Client: The target is a universal stress protein from Alphaproteobacteria, possibly a single domain of it: MTDVVKKVYDTEDDNQRIFLVVVDNSEEMLVALRFACMRAKSLGGRVALFRDIEPSDYHHWAAVSDLMQQEAREAAEERLNELAQEVVELSGQIPALYIRAGPIEEELIALINEEPTISVLVLAASASKDGPGPLVSHLIGKGTNSCRIPITIVPGNLSASQIDALA

The starting binder is a nanobody: QVQLQESGGGLVQAGGSLRLSCAASAALSSFLSYGWYRQAPGKERAAAAAAYPGGPGVAADSVKGRFTISRDNAKNTVYLQMNSLKPEDTAVYYCAAILFRSPNKDYWGQGTQVTVSS

Computed backbone of the complex, before any changes:
């Protein structure tokens, strides 16, 4: 007899949005993170965190040692775990964590294409006089035609209260 | 399709301990993230603890130092060790997972009740 098996919660019909945040060393990244967390909380969505581990100084060097790559990965994991703690506190949801090696622009687009559940890319624009930052500049220019999902760019100088009001 | 089955809930006195188990029908290495949510009476479901490949995991501030998440990859099982339980920990506890290449879906167990009496 095939009993009616206890139905495990099936999320196949869940239309949850997944907000992707690119983790770097900038202060404005934290603005994007908070915005994504508050939007995810408001909409019942999730946050995903992406860290690229190819330092720009070394991306042309094929001989970057395995030790340096392992140290970079470990640092990225530590940083992502710290930010995942913040995502849980702000959004109440467990984030997905992604680590890639390679040129950040290429690896970001590849991730978005490989993971169809990612539905919105959230970035913060630097408020500095030197422009909004290299990734934002790339995506506004040549990169927008290759990105299959909407890109939300928030001002990088928003306060926490301004972010919470907008989200 | 992934199935998650929780067990180990029950009634316990404040200060006591419980260990929840979540058996998965797929290898734990296929998860992007996994962990435990809880829903207390009258409240929204919220994350309690989560674990990631390669990291120590995270826990909500309300349970830090008291709850520990762990895994046994050979048994495809995730555990939540709950120590120093408080009446405020009373909730339905759900195991959850996000799979690579599972479009649009988290996977959830049906939940297990934990009741902490004062």
């Amino acid at each position: 007899m095939t009993d009616v098996v206890k139905k495990v919660y099936d999320t196949e019909d869940d239309n949850q949005r997944i907000f992707l945040v690119v983790v770097d060393n900038s202060e404005e990244m934290l603005v994007a993170l908070r915005f994504a967390c508050m939007r995810a909380k408001s909409l019942g969505g999730r946050v995903a965190l992406f860290r690229d581990i190819e330092p720009s100084d070394y991306h042309h060097w094929a001989a970057v040692s395995d030790l340096m790559q392992q140290e970079a990965r470990e640092a990225a994991e530590e940083r992502l775990n710290e930010l995942a703690q913040e995502v849980v506190e702000l959004s109440g949801q467990i984030p997905a964590l992604y680590i890639r090696a390679g040129p950040i622009e290429e690896e970001l687009i590849a991730l978005i294409n490989e993971e169809p559940t990612i539905s919105v890319l959230v970035l913060a624009a630097s408020a500095s006089k030197d422009g909004p930052g290299p990734l934002v500049s790339h995506l506004i220019g040549k990169g927008t035609n290759s990105c299959r999902i909407p890109i939300t760019i928030v001002p990088g100088n928003l306060s926490a209260s301004q972010i919470d009001a907008l989200a | 399709q992934v199935q998650l089955q929780e067990s180990g809930g029950g009634l316990v006195q404040a200060g006591g301990s419980l260990r929840l188990s979540c058996a998965a029908s797929a290898a734990l290495s296929s998860f992007l993230s996994y962990g435990w949510y809880r829903q207390a009476p009258g409240k929204e479901r919220a994350a309690a603890a989560a674990a990631y490949p390669g990291g120590p995991g995270v826990a909500a501030d309300s349970v830090k130092g008291r709850f520990t998440i762990s895994r046994d990859n050979a048994k495809n099982t995730v555990y939540l060790q709950m120590n120093s339980l408080k009446p405020e920990d009373t909730a339905v506890y759900y195991c959850a997972a996000i799979l690579f290449r599972s479009p649009n879906k988290d996977y959830w167990g049906q939940g297990t009740q934990v009741t902490v009496s004062s």

Where do they meet?

Consultant: Every structure and binding outcome here is a prediction, with no measured affinity behind it. Numbering is sequential along each chain, without an antibody scheme.

The site spans the target's helix from Asn81 to Glu89, the loop and strand from Gly92 to Tyr98, and nearby Arg46 and Thr117. The binder's framework Tyr37 and CDR2 Ala50 and Tyr52 gather around the target's Ile94. Its Tyr37, Ala47, Tyr52, Ala59 and Asp61 supply hydrogen bonds, and its CDR3 Asp106 forms a salt bridge with the target's Arg46.

Client: Taking that design as the running best, what does G35Y in CDR1 do?

Consultant: It is predicted to be very harmful. The binder's Gly35 only grazes the target's Ile94, and the mutant has no reliable placement. A bulky ring probably cannot fit where glycine has no side chain.

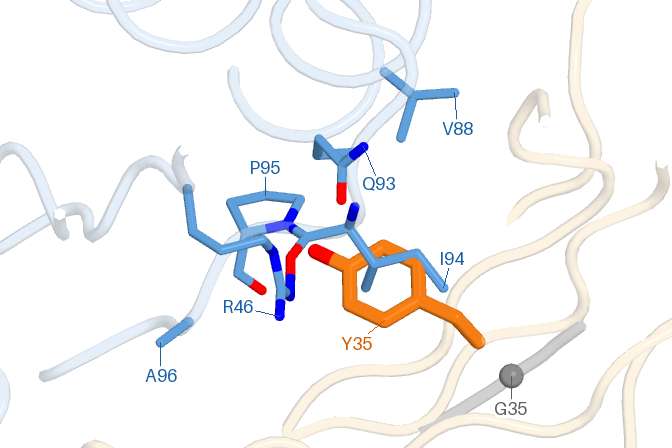
G35Y laid onto the earlier pose near the target's Gln93, Ile94 and Pro95, with the old side chain gray, the new one orange and target residues blue. Here and below, any dashes link polar atoms that lie close in one sampled model; the text follows the consensus of the predictions, so the two can differ.

Client: And G57S in CDR2?

Consultant: Predicted affinity falls sharply. The binder's Gly57 brushes the target's Asn81, and with serine the complex becomes uncertain. That faint contact explains little, though the loop may need a backbone shape that glycine adopts more easily.

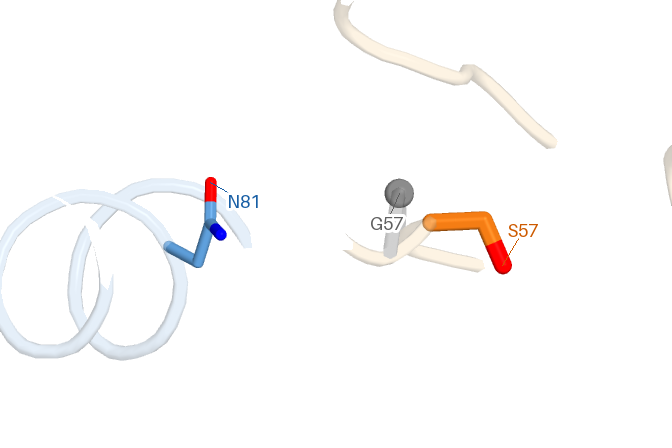
G57S beside the target's Asn81.

Client: What about N104K in CDR3?

Consultant: It is predicted to be harmless, with no gain either. Lysine rests against the target's Thr117 as asparagine does, and its charge finds no partner. The binder's Leu32 and Lys105 lose contact with the target's Ala96 and Asp14, respectively. Asn104 stays.

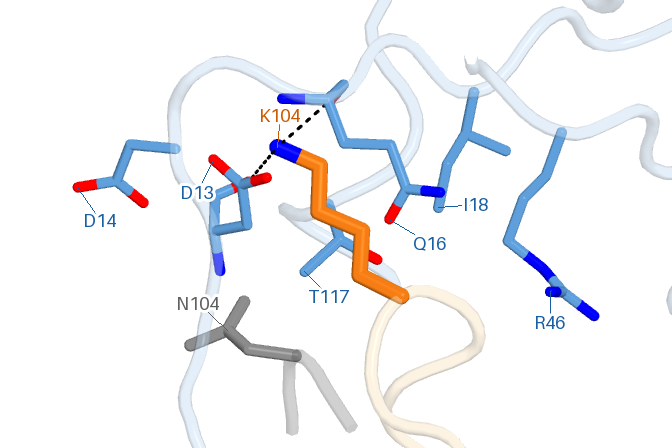
N104K near the target's Ile18, Arg46 and Thr117, with the old binder laid onto the new pose.

Client: How do S33F in CDR1 and F100M in CDR3 fare together?

Consultant: The mutant comes out far behind in the prediction, with no dependable pose. The binder's Ser33 lightly touches the target's Ile94 and Pro95, while its Phe100 skims the target's Glu115. Crowding at 33 is plausible, but either edit could be responsible.

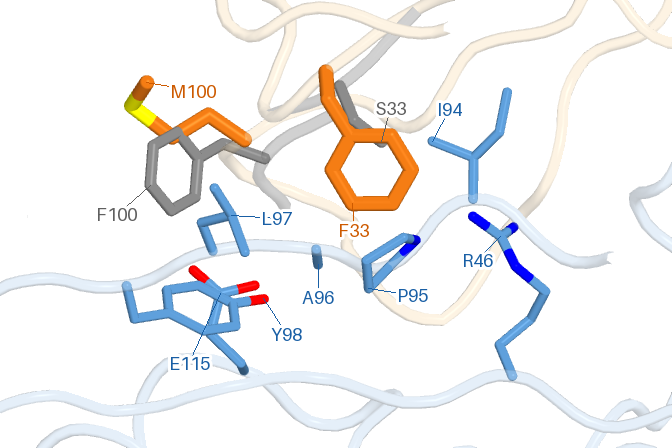
S33F and F100M laid onto the earlier pose, with the target's Ile94, Pro95 and Glu115.

Client: And G35F with R101V in CDR3?

Consultant: The pair is expected to hurt badly. The binder's Gly35 and Arg101 have only glancing contacts, with the target's Ile94 and Glu115 respectively, and the mutant cannot be placed with confidence. A ring at 35 echoes G35Y, so the valine's own effect remains unknown.

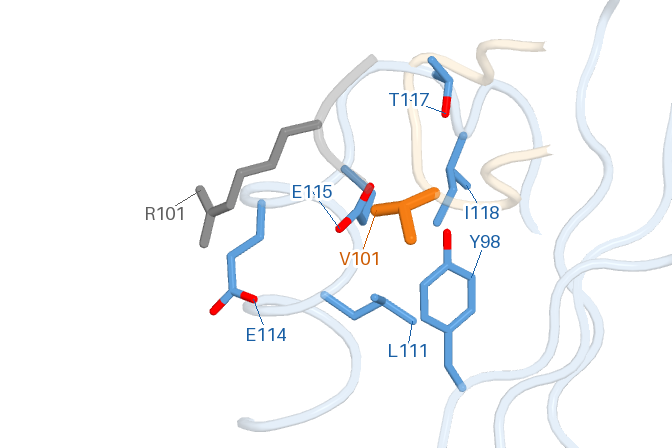
R101V laid onto the earlier pose near the target's Glu114, Glu115 and Thr117.

Client: What does S33R do alone?

Consultant: It is predicted to impair binding severely, leaving no trustworthy pose. A long, charged side chain probably suits the nonpolar surface of the target's Ile94 and Pro95 much less than a small serine does.

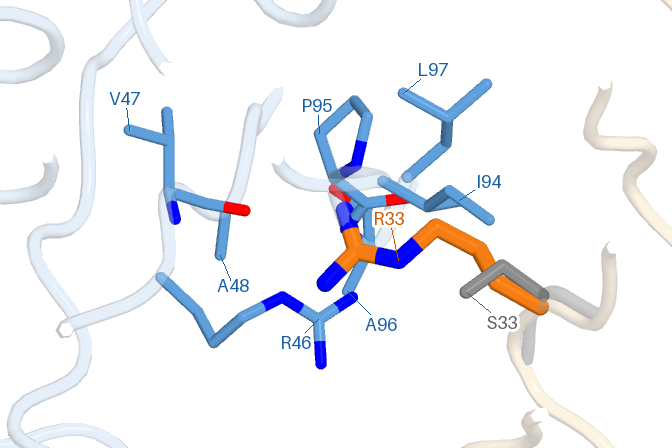
S33R laid onto the earlier pose among the target's Arg46, Ile94, Pro95 and Ala96.

Client: What about I98L in CDR3?

Consultant: Predicted affinity rises, and this mutant becomes the running best. Both side chains lie against the target's Arg46, while the binder's Leu32 and Lys105 lose their contacts with the target's Ala96 and Asp14. The contacts don't explain the gain, though leucine branches farther from the backbone and may fit more comfortably.

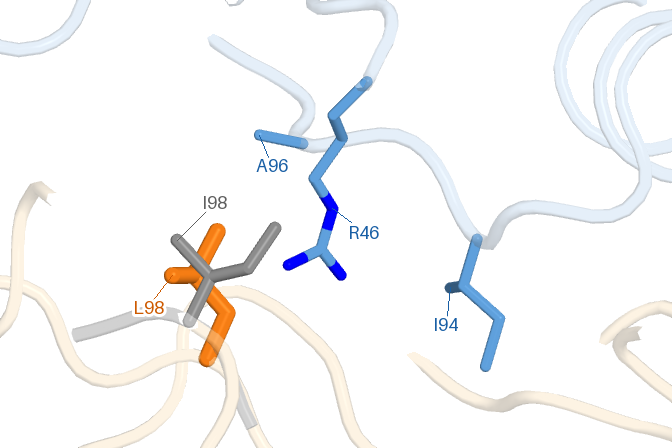
I98L with the target's Arg46, Ile94 and Ala96.

Client: And Y52Q in CDR2?

Consultant: It is expected to hurt greatly. The binder's Tyr52 nestles among the target's Ala84, Ile94, Pro95 and Leu97, and hydrogen-bonds to the Pro95 backbone. With glutamine, no convincing complex emerges. A flexible amide presumably cannot replace a broad ring on this hydrophobic patch.

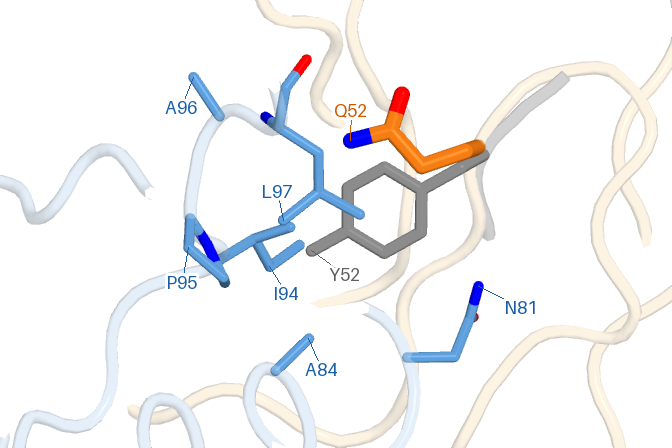
Y52Q laid onto the earlier pose by the target's Ala84, Ile94, Pro95 and Leu97.

Client: How does G35R fare?

Consultant: It comes out far behind in the prediction. Glycine's light touch on the target's Ile94 gives way to an unresolved pose. Since aromatic and charged replacements fare alike, size seems the likeliest problem.

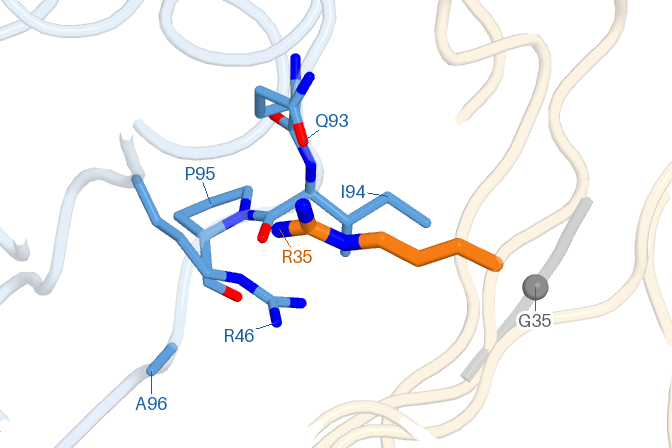
G35R laid onto the earlier pose near the target's Arg46, Gln93 and Ile94.

Client: What does N104L do?

Consultant: It is predicted to improve binding, and joins I98L in the running best. Where asparagine meets the target's Thr117, leucine settles against the target's Ile18 and Glu115 and makes a backbone hydrogen bond to Glu115. Nonpolar contact with Ile18 plausibly offers something asparagine and lysine do not.

The pose also shifts. The binder's Ser102 gains hydrogen bonds to the target's Glu115 and Glu114 backbone, and the binder's Gly57 backbone bonds to the target's Asn81. The binder's Leu32 loses contact with the target's Tyr98.

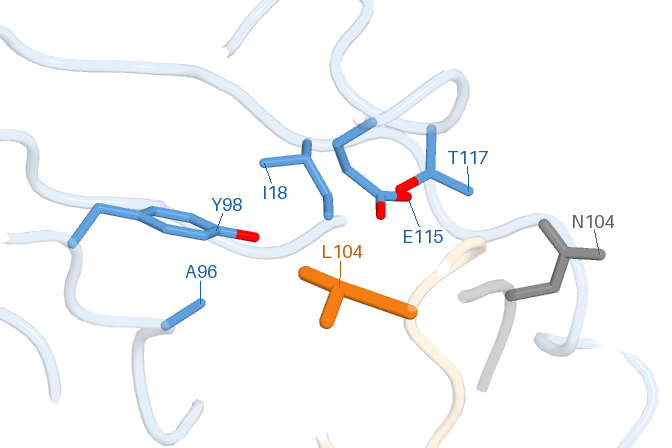
N104L with the target's Ile18, Glu115 and Thr117, the old binder laid onto the new pose.

Client: And S102R in CDR3?

Consultant: Predicted affinity holds about level, so serine stays. Arginine gives up serine's hydrogen bonds and merely brushes the target's Glu115, forming no salt bridge. The binder's Leu104 gains a backbone hydrogen bond to the target's Thr117, while the binder's Tyr52 loses its close fit against the target's Pro95. Serine's bonds appear dispensable.

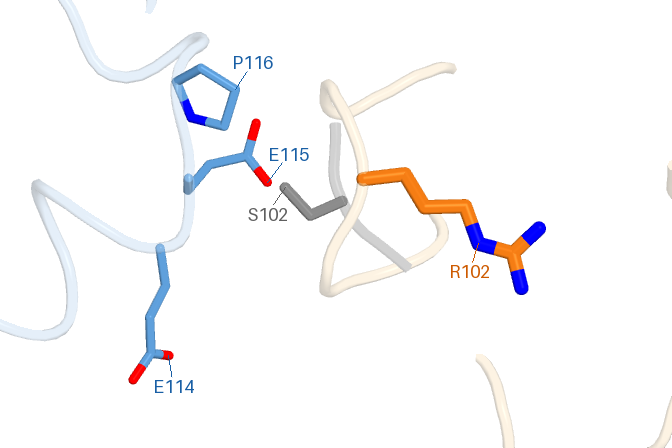
S102R beside the target's Glu114, Glu115 and Pro116.

Client: What about L32M in CDR1 with S102P?

Consultant: The pair is predicted to be helpful, and both edits enter the running best. The binder's Leu32 has no steady contact at this stage, whereas methionine reaches the target's Ala96 and Tyr98. Proline drops serine's hydrogen bonds and only skims the target's Glu114 and Glu115.

The binder's Leu104 also gains contact with the target's Ala96, while its Tyr52 and Gly57 lose their links to the target's Ile94 and Asn81. Methionine may add hydrophobic cover and proline may stiffen CDR3, but neither can be credited alone.

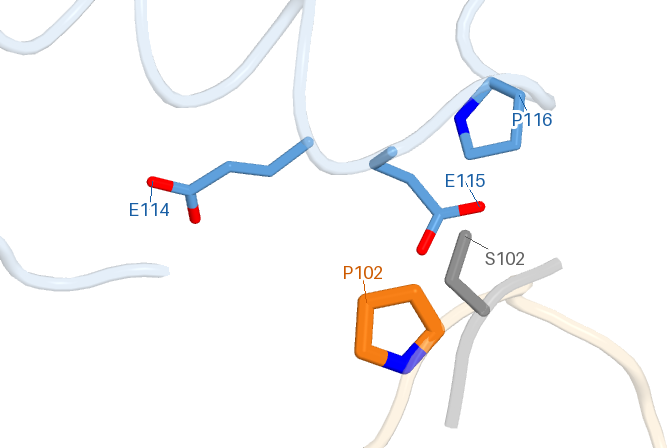
S102P beside the target's Glu114, Glu115 and Pro116.

Client: How does S33D fare?

Consultant: Predicted affinity drops steeply, and the pose is no longer credible. Serine just grazes the target's Ile94, and burying a carboxylate beside that nonpolar residue would probably be costly.

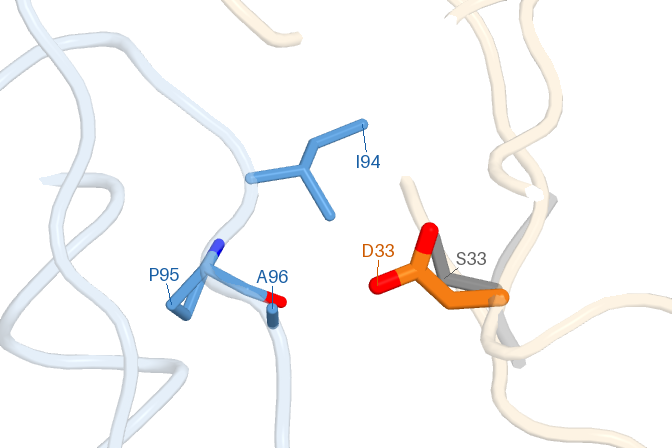
S33D laid onto the earlier pose near the target's Ile94, Pro95 and Ala96.

Client: And Y52F?

Consultant: It is predicted to be harmless, without an advantage, so tyrosine stays. Phenylalanine loses the hydrogen bond to the target's Pro95 backbone, but still covers Ala84, Pro95 and Leu97 and adds the target's Asn81 and Ile94. Set beside Y52Q, this suggests the ring matters more than the hydroxyl.

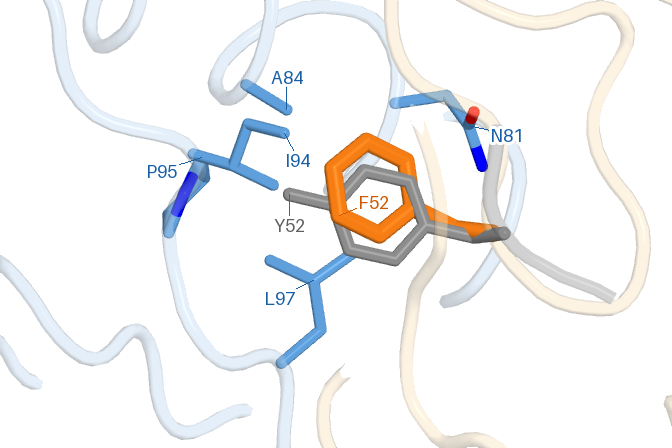
Y52F among the target's Asn81, Ala84, Ile94, Pro95 and Leu97.

Client: What does S33L do?

Consultant: It is expected to hurt considerably. Serine's faint contact with the target's Ile94 is replaced by no reliable arrangement at all. Leucine is uncharged, so charge cannot be the whole problem here. Space may be tight, or serine may support the loop's shape.

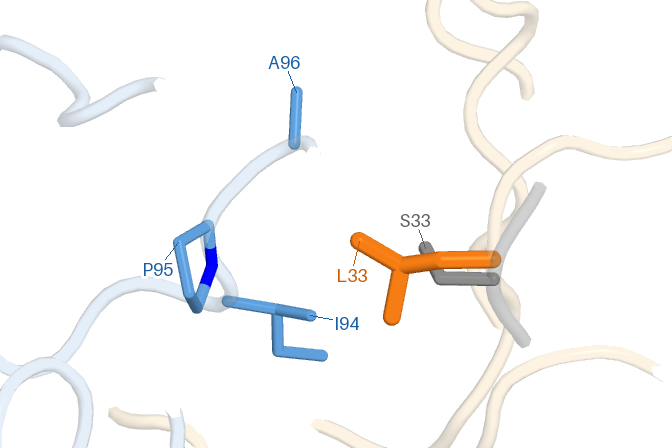
S33L laid onto the earlier pose by the target's Ile94, Pro95 and Ala96.

Client: And S33F with F100D?

Consultant: This mutant is predicted to be very harmful, and its position on the target is uncertain. The binder's Ser33 sits lightly by the target's Ile94, while the binder's Phe100 has no lasting target contact. Enlarging residue 33 could account for the result, but the edits cannot be separated.

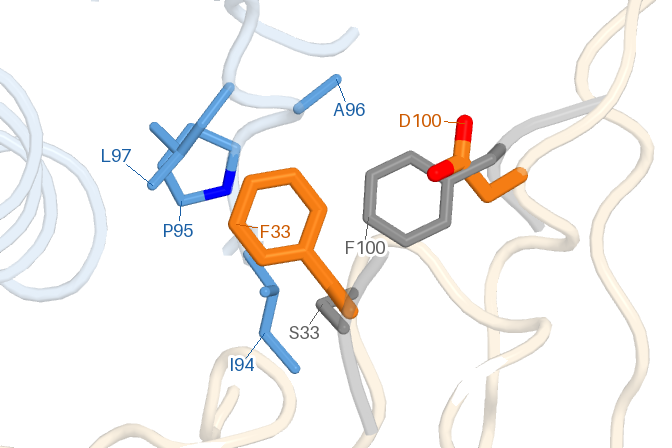
S33F and F100D laid onto the earlier pose, with the target's Ile94, Pro95, Ala96 and Leu97.

Client: Which design is best overall?

Consultant: The one carrying L32M, I98L, S102P and N104L, which comes out far ahead of the start in the prediction and has a confidently modelled interface: QVQLQESGGGLVQAGGSLRLSCAASAALSSFMSYGWYRQAPGKERAAAAAAYPGGPGVAADSVKGRFTISRDNAKNTVYLQMNSLKPEDTAVYYCAALLFRPPLKDYWGQGTQVTVSS

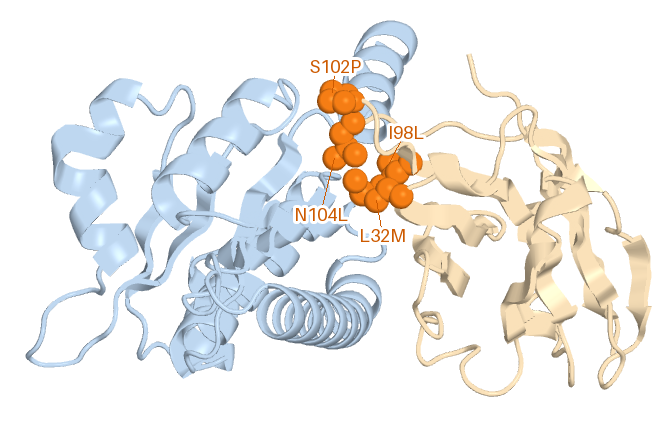
The whole final complex, with the target pale blue, the binder pale orange and the side chains that differ from the start as orange spheres.

Client: So what does this target want from a binder?

Consultant: The predictions favor nonpolar cover along its Ile94 to Tyr98 stretch and neighboring residues. That means an aromatic ring at binder position 52 over the target's Ala84, Pro95 and Leu97, leucine at 98 against its Arg46 and Ala96, and leucine at 104 against its Ile18, Ala96 and Glu115. Methionine at 32 and proline at 102 are favored as a pair.

Polar contacts persist too, though no edit tests them. The binder's Tyr37 bonds to the target's Gln93 and Ile94 backbone, the backbones of its Ala47, Ala59 and Asp61 bond to the target's Gly92, Gln85 and Glu89, and its Asp106 pairs with the target's Arg46.

The predictions also favor keeping the binder's Ser33, Gly35 and Gly57 small. Avoid bulk or charge at 33 and 35, serine at 57 and losing the ring at 52. A residue that scarcely contacts the target may still have no room to grow.